Student: The target is toxin YoeB from a Candidatus Uhrbacteria bacterium: MPPEILRITEKKHIIPYLEARQLMQQYEKVKAQLLSGDTFRTSFKELNPQNSGIWSFRINKQFRAHSIFNGNTLRVYKIDNHQ

The starting nanobody, numbered sequentially along its chain, is: QVQLQESGGGLVQPGGSLRLSCAASGSVSRIYAMGWYRQAPGKQREQVATISNDGSINYADSVKGRFTISRDNAKNTVYLQMNSLKPEDTAVYYCNAVIRTDGFTLELSWGQGTQVTVSS

Here is the predicted structure of the unmutated complex.
């Protein structure tokens, strides 16, 4: 069971990466959905192996964010190009 | 900072109605969405209804058809009209907002909660 998400932050390189790929509008929408409790539509799930501590959510059909909790803050550290 | 002021809770009989209000003040231009959540004793807090800046609305299945969320943009206020209330709707109802605090950080801001009790 993940902690309640109260805040979403990003490592330094994440925003420039998303801007370069014109993903910022989609990403902002998904962050707001996560904070509103929509873990289904965002495909929010812990990656294998079990208890990895790494959580994924979908930005669109091609891109996913990888993140780690610090308390109730979800920190995005990587954008994955998943085809 | 965004401050949220809730009102409208109370005691009502089954089948009755209540209207909750949540007025937002402060840095309201930073609000991306507002919503209502509830927590009954011994249960996790659950989403009831949310409304986004783009007008998108979501409801929990348990309240569809009975509850209506709306927003008055001029007053920065969201409302939850609760009709056909049932004892299982008894909970503390919290307003919240998704806000941008710094750069690209989004976070939740919560009201203090208002008690709704549905009992004969």
């Amino acid at each position: 069971m993940p902690p309640e998400i109260l805040r979403i932050t990003e490592k330094k390189h994440i925003i420039p990466y998303l801007e370069a790929r014109q993903l910022m509008q989609q990403y902002e929408k998904v962050k707001a959905q996560l904070l509103s409790g929509d873990t289904f539509r965002t495909s929010f799930k812990e990656l294998n192996p079990q208890n990895s501590g790494i959580w994924s959510f979908r930005i669109n059909k091609q891109f996913r964010a990888h993140s780690i909790f610090n308390g109730n803050t979800l920190r995005v550290y990587k954008i994955d190009n998943h085809q | 900072q965004v401050q949220l002021q809730e009102s409208g809770g109370g005691l009502v009989q089954p089948g009755g109605s209540l209207r909750l209000s949540c007025a937002a003040s402060g840095s309201v231009s930073r609000i991306y969405a507002m919503g209502w959540y509830r927590q009954a004793p011994g249960k996790q807090r659950e989403q009831v209804a949310t409304i986004s800046n783009d007008g998108s609305i979501n409801y929990a299945d348990s309240v569809k058809g009975r509850f209506t969320i709306s927003r008055d943009n001029a007053k920065n206020t969201v409302y939850l009209q609760m009709n056909s209330l049932k004892p299982e709707d008894t909970a503390v109802y919290y307003c919240n907002a998704v806000i941008r605090t710094d750069g690209f950080t989004l976070e939740l801001s919560w009201g203090q909660g208002t008690q709704v009790t549905v009992s004969s």

Tutor: All structures and binding changes here are computed, and none is confirmed by measurement.

Student: Would swapping the starting design for the Leu108Gln candidate improve predicted binding?

Tutor: No, it is a large setback. Leu108, in the binder's CDR3, rests against the target's Leu6 and Leu35 and forms a backbone hydrogen bond with Leu6. With glutamine, no reliable pose emerges. A polar amide probably suits those greasy neighbours poorly.

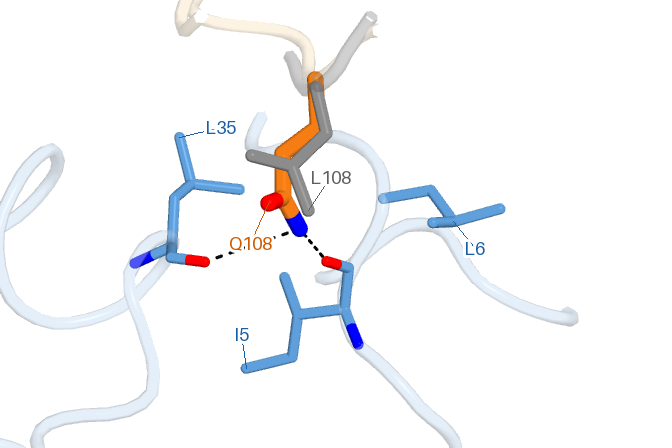
Leu108Gln beside target Ile5, Leu6 and Leu35, with the old side chain gray, the new one orange and target residues blue. Dashes in these pictures mark polar contacts in a single prediction; some don't hold up in repeat predictions, and the text doesn't count them.

Student: Good or bad for predicted binding: Phe104Asp?

Tutor: Very bad. The CDR3 ring lies against the target's Ile15 and Met24, while its backbone hydrogen-bonds to Lys31. Aspartate leaves the binder's placement uncertain, plausibly because a small, charged group cannot cover that hydrophobic patch.

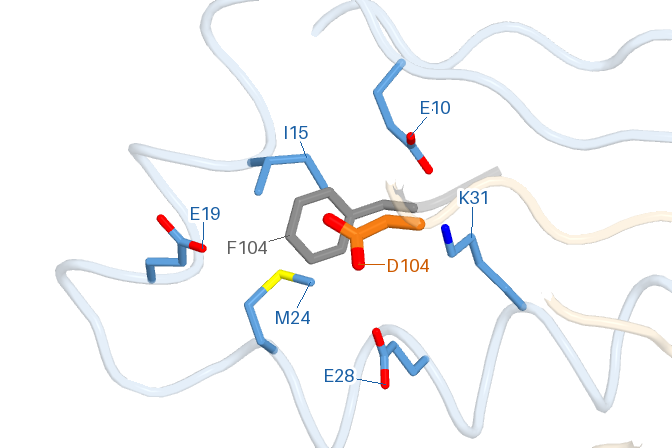
Phe104Asp near target Ile15, Met24 and Lys31.

Student: Would you expect Leu106Tyr to destabilise the complex?

Tutor: Yes, probably severely. Leu106, also in CDR3, pairs its backbone with the target's Ile8 and nestles against Lys31, Ala32 and Leu35 on a helix. Tyrosine yields no dependable pose, so I can only infer that its ring fits this space badly.

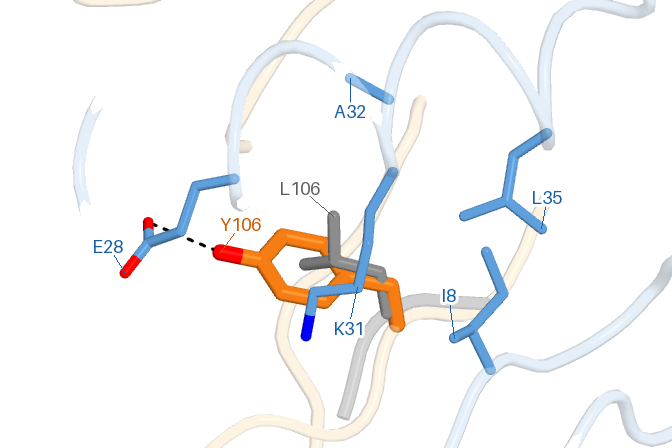
Leu106Tyr with target Ile8, Lys31, Ala32 and Leu35.

Student: I only have budget for predicted improvements. Does Thr105Tyr + Leu108Tyr qualify?

Tutor: It doesn't; predicted binding falls sharply. The binder's Thr105 lies against Arg7 and Thr9 on a target strand. With larger rings there and at 108, the complex cannot be modelled with confidence, and this pair alone cannot tell us which edit is responsible.

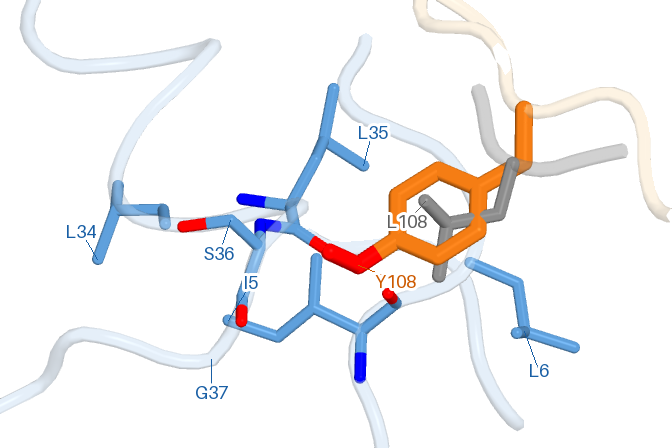
Leu108Tyr near target Leu6, Leu35 and Ser36.

Student: Does Leu108Tyr alone favour or disfavour binding in the prediction?

Tutor: It strongly disfavours it. Again there is no trustworthy pose, so this edit suffices without Thr105Tyr. The spot beside the target's Leu6 and Leu35 seems to need leucine's shape as well as a nonpolar surface.

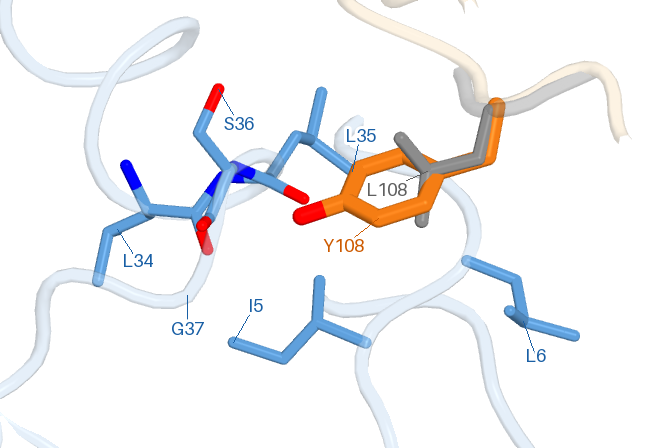
Leu108Tyr laid onto the earlier design's pose, beside target Leu6, Leu34 and Leu35.

Student: What do you predict for complex formation with Leu108Arg?

Tutor: It is predicted to be heavily disfavoured. The target's acidic Glu4 is nearby, but no convincing pose results. A long, charged side chain is presumably a poor substitute for leucine against two target leucines. The starting design remains the running best.

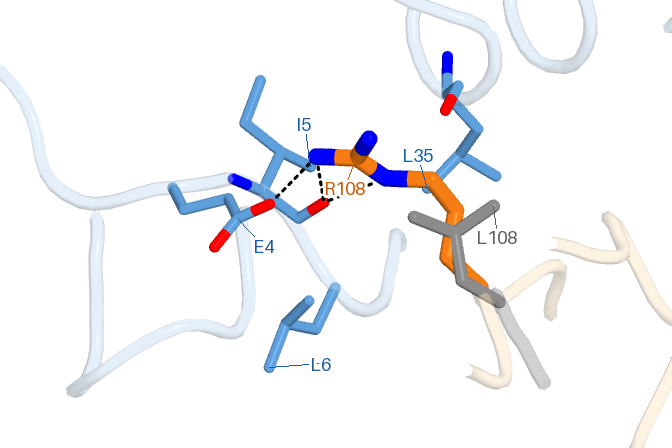
Leu108Arg with target Glu4, Leu6 and Leu35.

Student: Would swapping the running best for Tyr32Leu be an improvement?

Tutor: Yes, a predicted improvement. In CDR1, Tyr32 only grazes the target's Glu28, whereas leucine settles against it. The smaller side chain may fit better along the glutamate's nonpolar stem. Leu32 joins the running best.

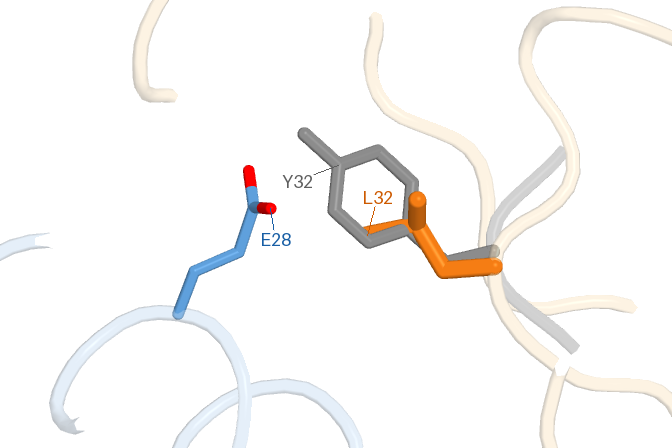
Tyr32Leu beside target Glu28.

Student: Is Phe104Trp good or bad for modelled binding?

Tutor: Neither. Tryptophan keeps the contacts with the target's Ile15, Met24 and Lys31, and also reaches Glu28. The patch apparently accepts a larger aromatic ring, but the added contact brings no clear gain, so Phe104 stays.

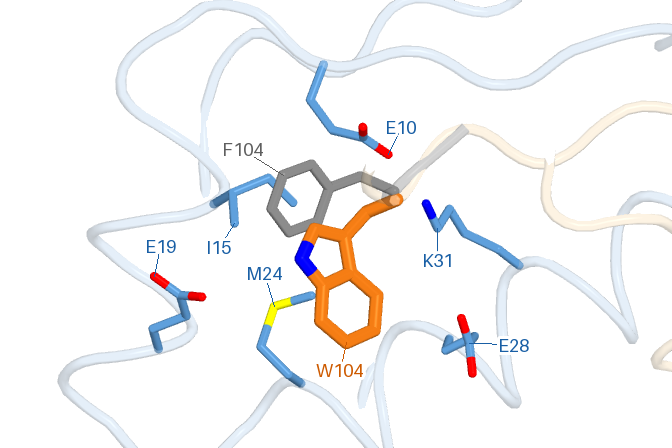
Phe104Trp among target Ile15, Met24, Glu28 and Lys31.

Student: Would you expect Ser56Asp to destabilise the complex?

Tutor: No, the complex is likely stabilised. Ser56, in CDR2, has no lasting contact with the target, while aspartate forms a salt bridge with its Arg41. Pairing opposite charges at a previously unused position probably explains the gain. Asp56 is carried forward with Leu32.

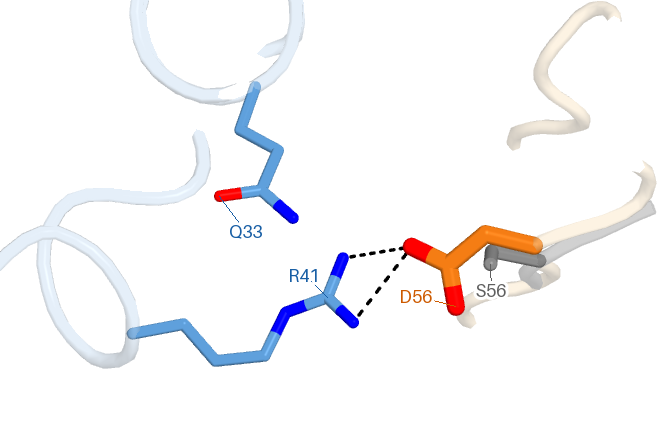
Ser56Asp near target Gln33 and Arg41.

Student: Does Leu32Tyr earn a place in my budget?

Tutor: It doesn't; predicted binding drops steeply. The restored tyrosine touches the target's Glu28 and hydrogen-bonds to it, and the binder's Thr105 picks up contact with Thr9. However, the binder's Arg100 loses its salt bridge to Glu28. Tyrosine may compete for that glutamate, gaining a hydrogen bond at the expense of a more useful charge pair.

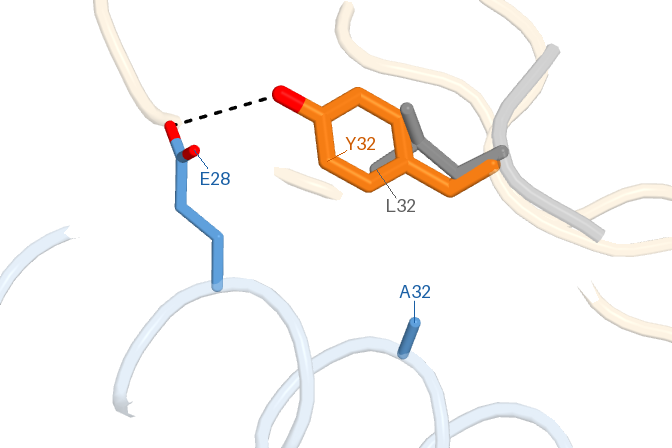
Leu32Tyr beside target Glu28 and Ala32.

Student: Comment on whether Leu106Glu + Leu108Trp is predicted to favour binding.

Tutor: It greatly disfavours it, and no credible pose is found. Both leucines that lean on the target's Leu35 are gone, one replaced by a charge and the other by a bulky ring. Either could be harmful, and their effects cannot be separated here.

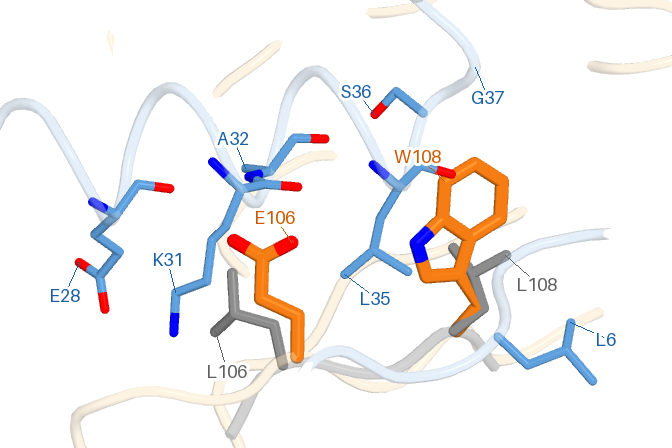
Leu106Glu + Leu108Trp laid onto the earlier design's pose, near target Leu6, Lys31, Ala32 and Leu35.

Student: Predict the effect of Phe104Tyr + Leu108Arg on complex formation.

Tutor: It is predicted to be disfavoured. Tyr104 keeps phenylalanine's contacts and adds a hydrogen bond to the target's Glu19. Arg108 keeps leucine's contacts, forms a salt bridge with Glu4 and hydrogen-bonds to the backbone of Ile5 and Leu35. These additions don't explain the decline. One possibility is that stripping water from the new polar groups costs more than their bonds repay.

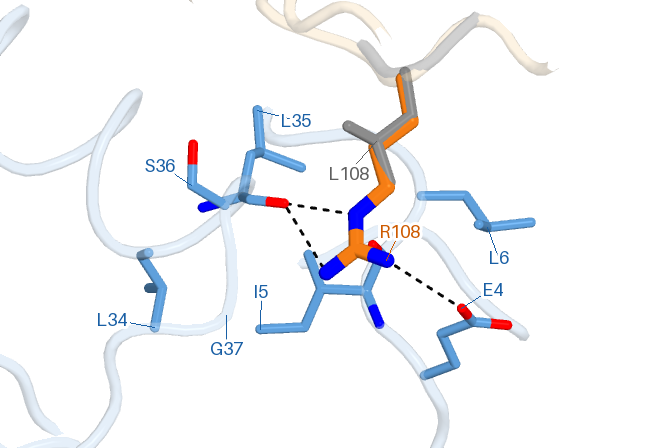
Leu108Arg with target Glu4, Ile5, Leu6 and Leu35.

Student: Would Leu32Ile + Leu108Thr improve on the running best?

Tutor: No, it is a major predicted setback. Ile32 still touches the target's Glu28. Thr108 retains the backbone bond to Leu6 and the contact with Leu35, but its shorter side chain no longer rests on Leu6. Elsewhere, the binder's Tyr37 gains contact with Ser36, while its Asp54 loses a salt bridge to Lys29. The lost hydrophobic contact is a plausible cause, though neither edit is tested alone.

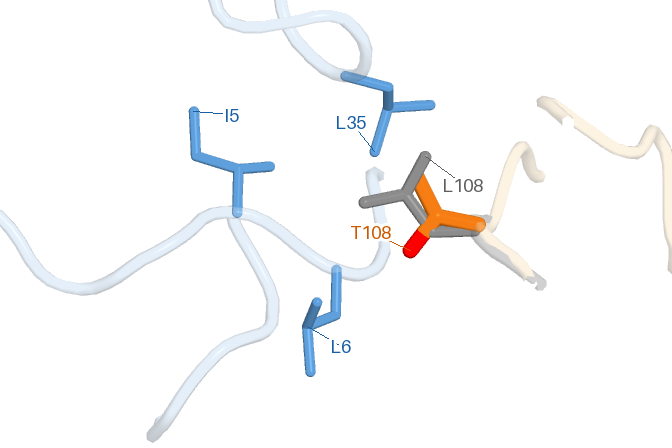
Leu108Thr beside target Ile5, Leu6 and Leu35.

Student: Good or bad in the prediction: Thr105Ser + Leu108Phe?

Tutor: Bad, by a wide margin, with no reliable placement of the binder. Serine removes a methyl group from the residue touching the target's Arg7, and phenylalanine puts a rigid ring beside Leu6 and Leu35. The earlier tyrosine result makes me suspect the ring, but serine may contribute.

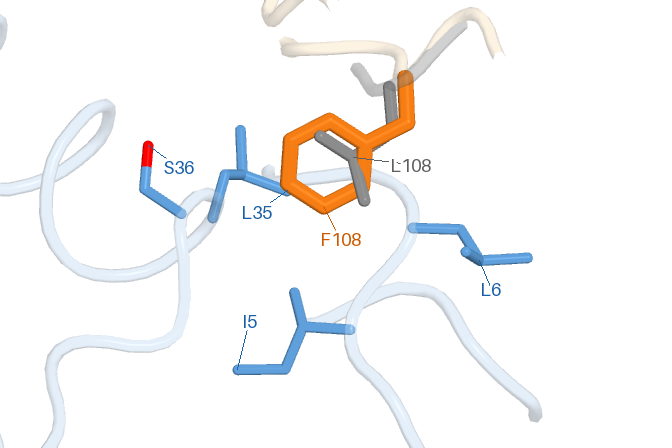
Leu108Phe laid onto the earlier design's pose, near target Leu6, Leu35 and Ser36.

Student: Would you expect Arg30Ser + Phe104Trp to destabilise the complex?

Tutor: No, it is likely stabilised. Neither arginine nor serine at CDR1 position 30 holds a steady target contact, and Trp104 again adds Glu28 to phenylalanine's contacts. Tryptophan alone made little difference before Asp56 was present, so the gain could come from Ser30 or from the combination; the contacts don't settle it. Both edits enter the running best.

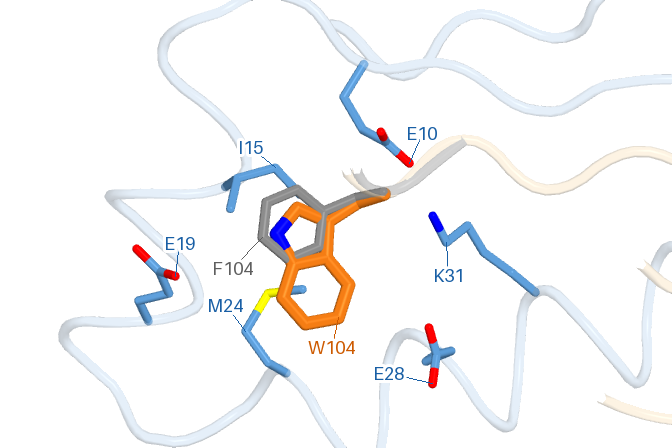
Phe104Trp with target Ile15, Met24, Glu28 and Lys31.

Student: On my improvements-only budget, does Asp102Glu qualify?

Tutor: It doesn't; predicted binding is essentially flat. This CDR3 position makes no persistent target contact with either residue, so lengthening the side chain while keeping its charge probably matters little. Asp102 stays.

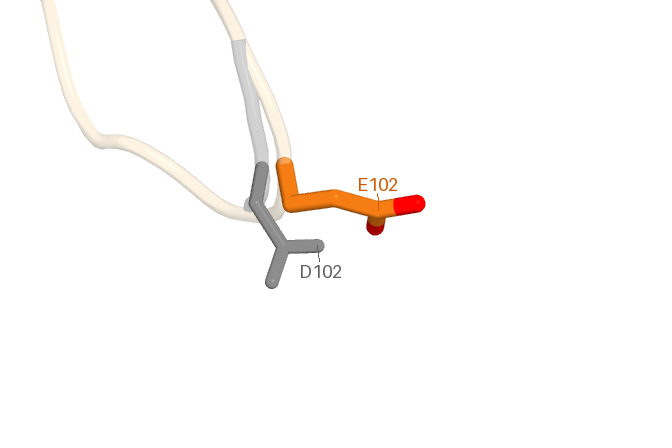
Asp102Glu, with no target residue close enough to be drawn.

Student: Does Leu106Asp favour or disfavour modelled binding?

Tutor: It strongly disfavours it. Aspartate keeps the backbone bond to the target's Ile8 and forms a salt bridge with Lys31, but gives up Ala32 and Leu35. The binder's Leu32 also loses contact with Glu28, its Val98 loses the target's Ala32, and its Arg100 now sits near the like-charged Lys31. The salt bridge seems poor compensation for that lost packing.

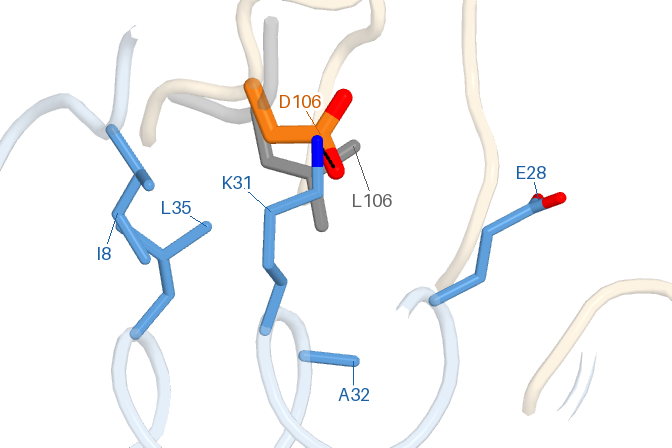
Leu106Asp among target Ile8, Lys31, Ala32 and Leu35.

Student: Which design is best overall?

Tutor: The one carrying Arg30Ser + Tyr32Leu + Ser56Asp + Phe104Trp, which has a confidently modelled interface and is predicted to bind far better than the start: QVQLQESGGGLVQPGGSLRLSCAASGSVSSILAMGWYRQAPGKQREQVATISNDGDINYADSVKGRFTISRDNAKNTVYLQMNSLKPEDTAVYYCNAVIRTDGWTLELSWGQGTQVTVSS

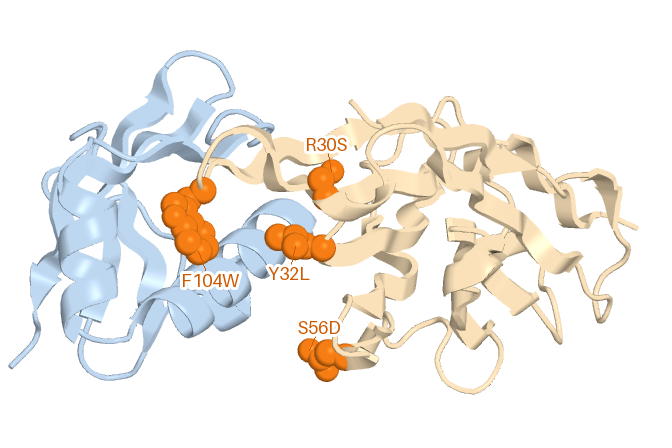
The whole final complex, with the target pale blue, the binder pale orange and side chains that differ from the start as orange spheres.

Student: What does this target want from a binder?

Tutor: The predictions favour a CDR3 that pairs its backbone with the target's Leu6 and Ile8, using leucines at 106 and 108 that join Val98 in covering the target's Leu35. They favour an aromatic ring at 104, phenylalanine or tryptophan, over the target's Ile15 and Met24.

Around that core, the binder's Thr105 and Glu107 meet Arg7, the latter through a salt bridge, and its framework Tyr37 and Trp110 hydrogen-bond to Ser36 and Glu4. Leucine is preferred over tyrosine at 32, apparently leaving the target's Glu28 available to Arg100. Aspartate at 56 also helps, although its bridge to Arg41 is not among the final model's contacts.

The predictions argue against aspartate at 104 and against charged, polar or aromatic replacements at 106 and 108, even when they add a salt bridge. Every candidate that alters either leucine fares worse.